A tryptophan on a β-strand is the landmark of this site, with a serine and two acidic residues just before it and helices on either side. The target is a PadR family transcriptional regulator from Deinococcus, and the binder is an antibody Fv.

Target sequence: MNPLKSGTLDLALLAALQDQPRYGLDILRHVNERSGGLFDLREGSLYPALHRLVKAGWIESDWQPSDRGGAPRKVYQLTDDGREALHAKRQEWQTLRGALDALLIRALLRRTPTRRSA

Starting Fv: VH: EVQLVQSGAEVKKPGSSVKVSCKASGGTFSDYSISWVRQAPGQGLEWMGAIDIIYGTTNYAQKFQGRVTITADESTSTAYMELSSLRSEDTAVYYCARGGLFGLSLKYWGQGTLVTVSS VL: NFMLTQPHSVSESPGKTVTISCTRSSGNIGYANVQWYQQRPGSAPTTVIYEDVFRFSGVPDRFSGSIDSSSNSASLTISGLKTEDEADYYCQSADVMLGQIVFGGGTKLTVL

HC and LC mark the binder's heavy and light chains, each numbered sequentially, and residues without a chain label belong to the target. The structures and the direction of every binding change are computed, and no measurement confirms them.

In the starting model, HC CDR3 lies across the target's strands, HC CDR1 reaches L78 and R83, and the LC covers S61, W63 and the helix carrying V54. Each design is compared with the parent, meaning the best design so far.

HC L101→R is predicted to improve binding and is carried forward. In CDR3, the leucine rests against P21 and Q77, while the arginine keeps only P21 in this model. The gains appear in CDR1, where HC D31 forms a salt bridge with R83 and HC Y32 hydrogen-bonds to D80, although HC S30 loses its bond to the L78 backbone. A positive charge may suit this acidic surface, but the arginine makes no salt bridge of its own.

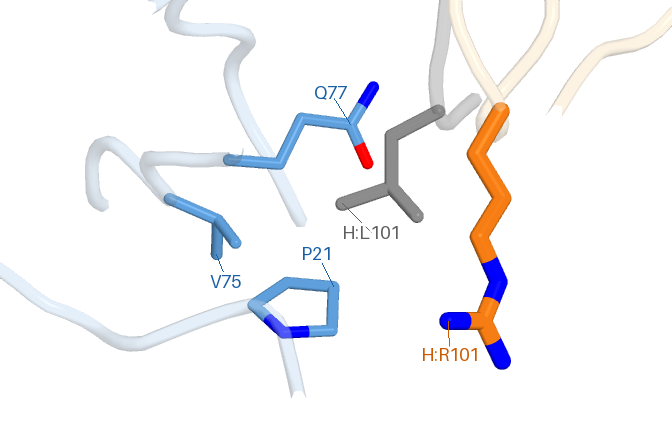
HC L101→R with the old side chain in gray, the new one in orange, and target residues P21, V75 and Q77 in blue. Dashes in these pictures mark polar contacts in a single prediction; the text counts only contacts that most of the models share.

LC A32→W gives a much poorer predicted binder. The CDR1 alanine only grazes W63, and with tryptophan there the Fv cannot be placed reliably on the target. The likely reason is that an indole ring needs more room than this spot offers.

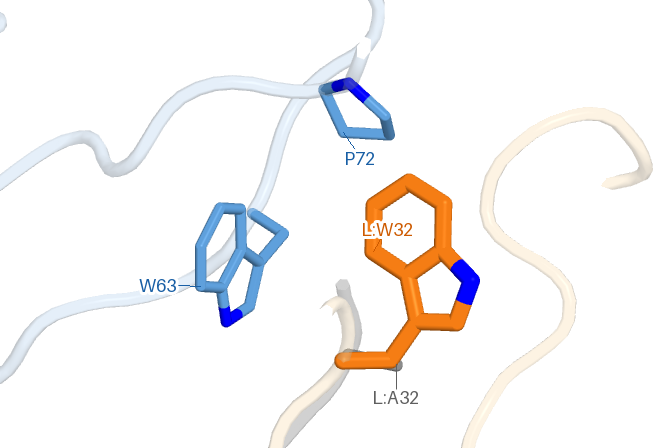
LC A32→W, overlaid on the parent's pose, beside target W63 and P72.

With HC G100→T, predicted affinity is higher, and this design becomes the parent. The CDR3 glycine hardly reaches E60, whereas threonine sits against E60 and D62 and hydrogen-bonds to D62. Its small, hydroxyl-bearing side chain plausibly fills a gap while giving a carboxylate a partner. Elsewhere, the backbones of HC T28 and HC D31 gain bonds to D80 and Q77 respectively, and HC F102 reaches P65. The LC gives up some contact with E60, W63 and Q64.

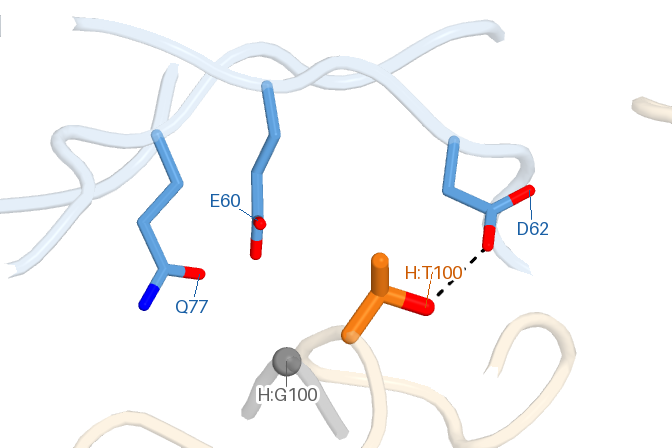
HC G100→T with target E60, D62 and Q77.

LC E51→V is predicted to bind far worse. The CDR2 glutamate lies against S61 and hydrogen-bonds to both its backbone and its side chain. The valine design yields no trustworthy pose, probably because a short hydrocarbon can make neither bond.

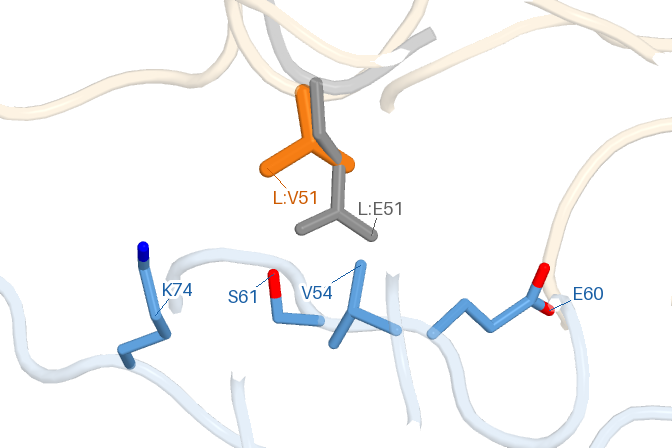
LC E51→V among target V54, E60, S61 and K74.

HC K107→A is predicted to impair binding severely. The lysine, near the end of CDR3, forms a salt bridge with E60, and the alanine design has no dependable binding geometry. Alanine removes both charge and reach, so either loss could be responsible.

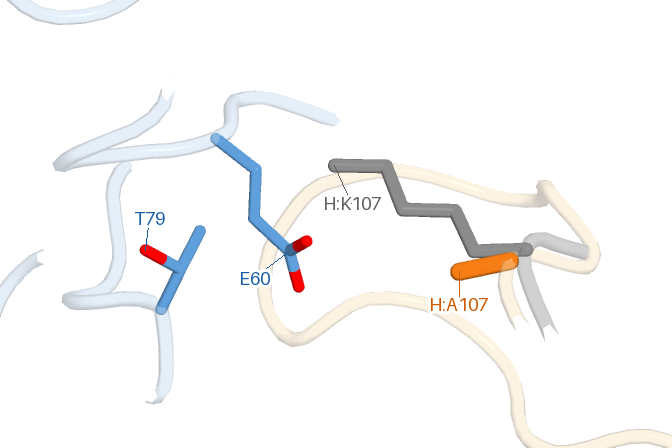
HC K107→A, superimposed on the parent's pose, with target E60 and T79.

Predicted affinity is much lower for LC E51→Y. The glutamate's bonds to S61 are again at stake, and again the complex cannot be modelled with confidence. Tyrosine can hydrogen-bond, but its hydroxyl sits at the end of a bulky ring. Together with the valine result, this suggests that the position needs the size and acceptor oxygens of glutamate.

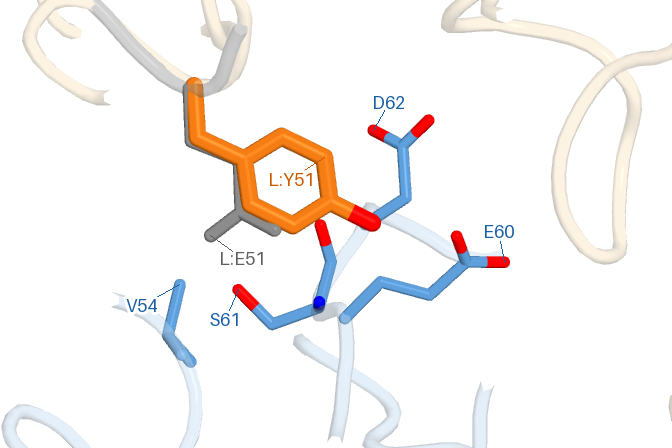
LC E51→Y, laid onto the parent's pose, near target V54, E60, S61 and D62.

HC R101→I makes a poorer predicted binder. In the current parent the arginine leans on Q77, and isoleucine touches both Q77 and P21. Contacts around it shift: HC F102 picks up D62 and W63, while HC S105 and LC N33 lose their hydrogen bonds to D62. The added packing apparently does not repay the loss of those bonds or of the charge.

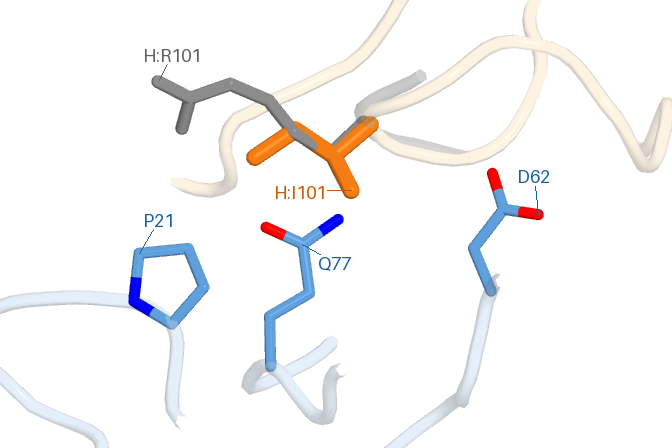
HC R101→I with target P21, D62 and Q77.

For HC L104→D, predicted binding is far worse. This CDR3 leucine nestles against W63 and P65 in the parent, and no convincing pose emerges with aspartate. A carboxylate is costly to bury against two largely nonpolar rings, and nearby D62 may repel it as well.

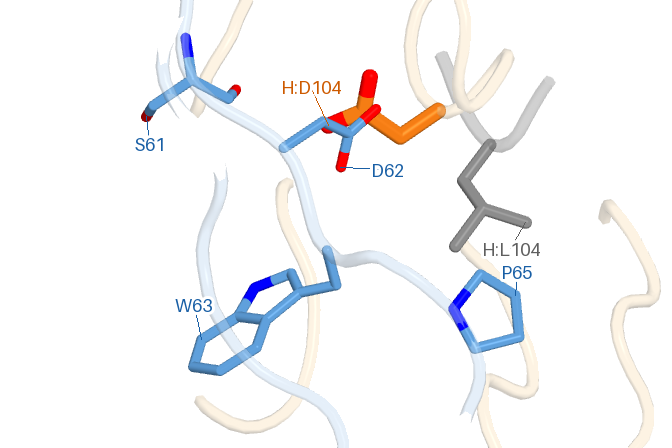
HC L104→D, overlaid on the parent's pose, with target S61, D62, W63 and P65.

HC R98→Y lowers predicted affinity. From the base of CDR3, the arginine forms a salt bridge with D80, while tyrosine finds no lasting contact with the target. Losing that charge pair is the simplest explanation.

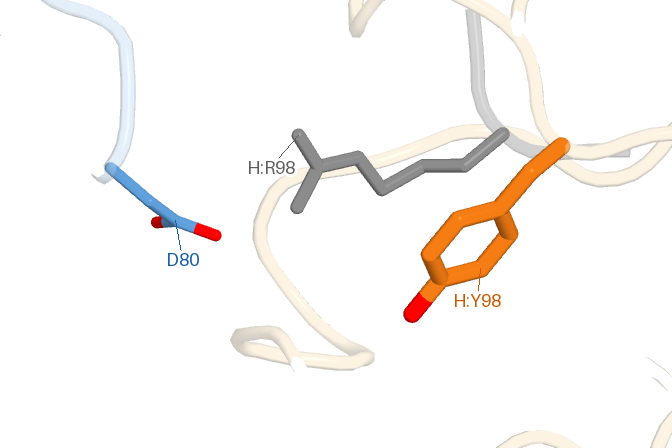
HC R98→Y and target D80.

HC R101→Q is a much poorer predicted binder than the parent. Where arginine lies against Q77, glutamine only brushes P21 and Q77, and HC L104 comes away from W63. One reading of this position is that a long, positive side chain does best, leucine and isoleucine at least supply packing, and glutamine offers little of either benefit.

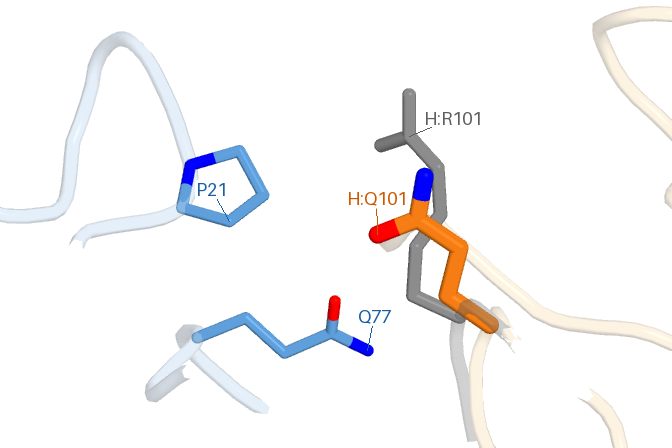
HC R101→Q beside target P21 and Q77.

LC N33→Y is predicted to impair binding greatly. The CDR1 asparagine hydrogen-bonds to the S61 backbone and to D62, and with tyrosine the placement of the Fv becomes uncertain. A compact amide can bond to a strand at close range, where a large ring probably crowds it.

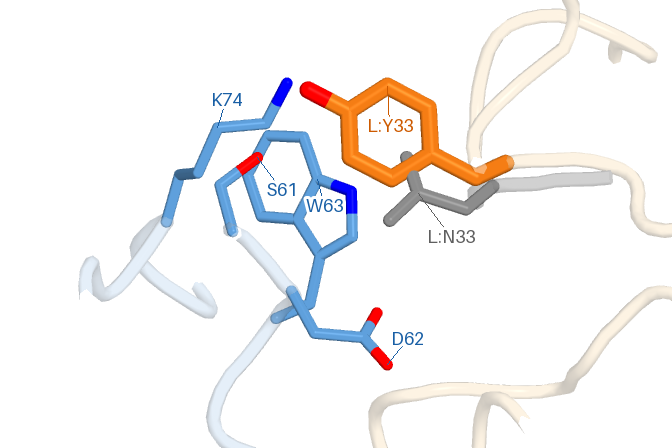
LC N33→Y, superimposed on the parent's pose, among target S61, D62, W63 and K74.

With HC K107→L, the Fv is predicted to bind much worse. The salt bridge to E60 gives way to a glancing contact. HC D31 also loses Q77 and R83, and HC F102 loses P65, while LC Y31 settles against W63, A71 and P72. Since leucine fares badly just as alanine does, hydrophobic bulk seems to be no substitute for a charge that reaches E60.

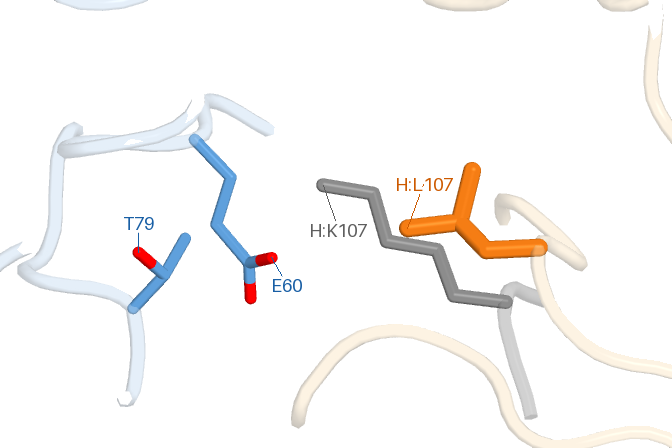
HC K107→L with target E60 and T79.

HC K107→R is a better predicted binder and becomes the parent. Arginine makes the same salt bridge to E60 that lysine does, so the contacts alone do not explain the gain. Its longer reach and flat guanidinium group may meet the carboxylate at a more favorable angle.

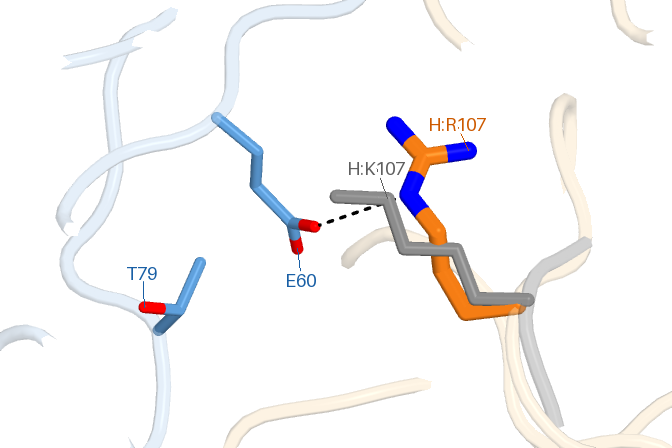
HC K107→R with target E60 and T79.

Predicted affinity is lower with LC F54→M. The CDR2 phenylalanine covers H51, V54 and K55 on the target helix, and methionine keeps V54 and K55 but misses H51. LC Y50 also loses its bond to the V54 backbone, and HC T100 loses contact with E60. In return, LC E51 touches E60 and the HC R101 backbone bonds to Q77. A broad, rigid ring seems to fit this helix face better than a flexible chain.

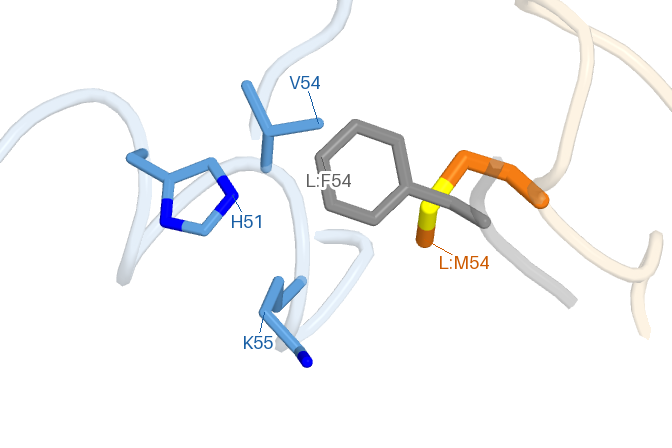
LC F54→M against target H51, V54 and K55.

HC D52→Q leaves predicted binding about the same, so the parent stays. Neither side chain at this CDR2 position holds a steady contact with the target, which probably explains the tolerance. Changes elsewhere appear to cancel out. HC Y32 trades a bond to the L78 backbone for one to D80, and LC Y31 gains A71 and P72, while HC L104 loses W63 and LC N33 loses D62.

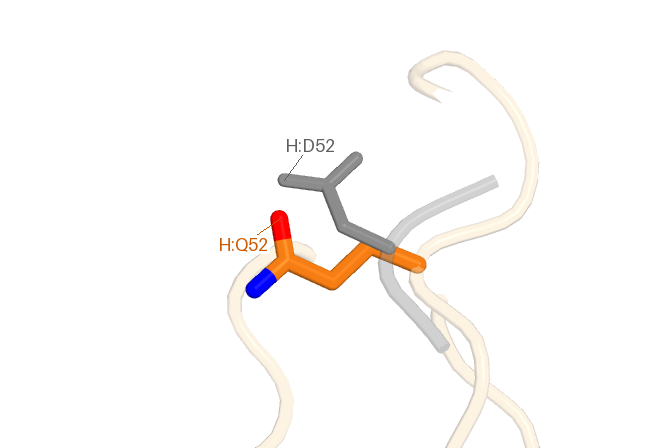
HC D52→Q, with no target residue near enough to be drawn.

The best design overall is HC G100→T + HC L101→R + HC K107→R, which is predicted to bind far better than the starting Fv and has a confidently modelled interface.

Final Fv: VH: EVQLVQSGAEVKKPGSSVKVSCKASGGTFSDYSISWVRQAPGQGLEWMGAIDIIYGTTNYAQKFQGRVTITADESTSTAYMELSSLRSEDTAVYYCARGTRFGLSLRYWGQGTLVTVSS VL: NFMLTQPHSVSESPGKTVTISCTRSSGNIGYANVQWYQQRPGSAPTTVIYEDVFRFSGVPDRFSGSIDSSSNSASLTISGLKTEDEADYYCQSADVMLGQIVFGGGTKLTVL

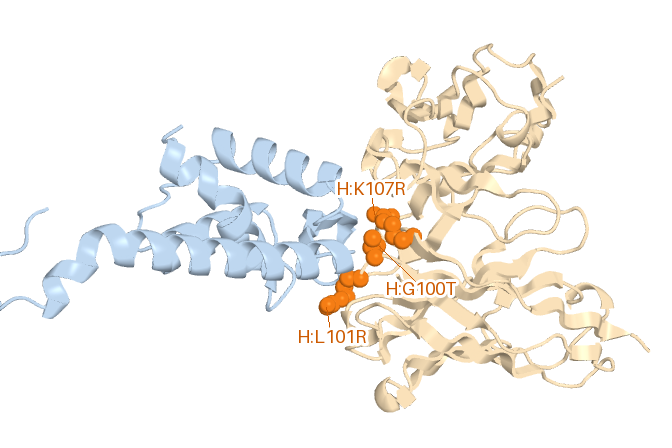
The whole final complex, with the target in pale blue, the binder in pale orange, and the side chains that differ from the start as orange spheres.

Against this target, the predictions favor a binder that answers the acidic residues with positive charges and hydrogen-bond donors. That means arginine at HC 107 for E60, with lysine second best, arginine at HC 98 for D80, and threonine at HC 100 beside D62, which HC S105 also bonds to. Arginine is the best residue tried at HC 101, near Q77, though the reason is less clear. Along the strand, LC E51 and LC N33 supply closely fitted polar groups for S61 and D62.

The favored nonpolar contacts are HC L104 on W63 and P65, and the aromatic ring of LC F54 on the helix. The predictions argue against removing the charge at HC 98, 101 or 107, putting an acid at HC 104, giving up the glutamate at LC 51, and forcing large rings into LC 32 or 33.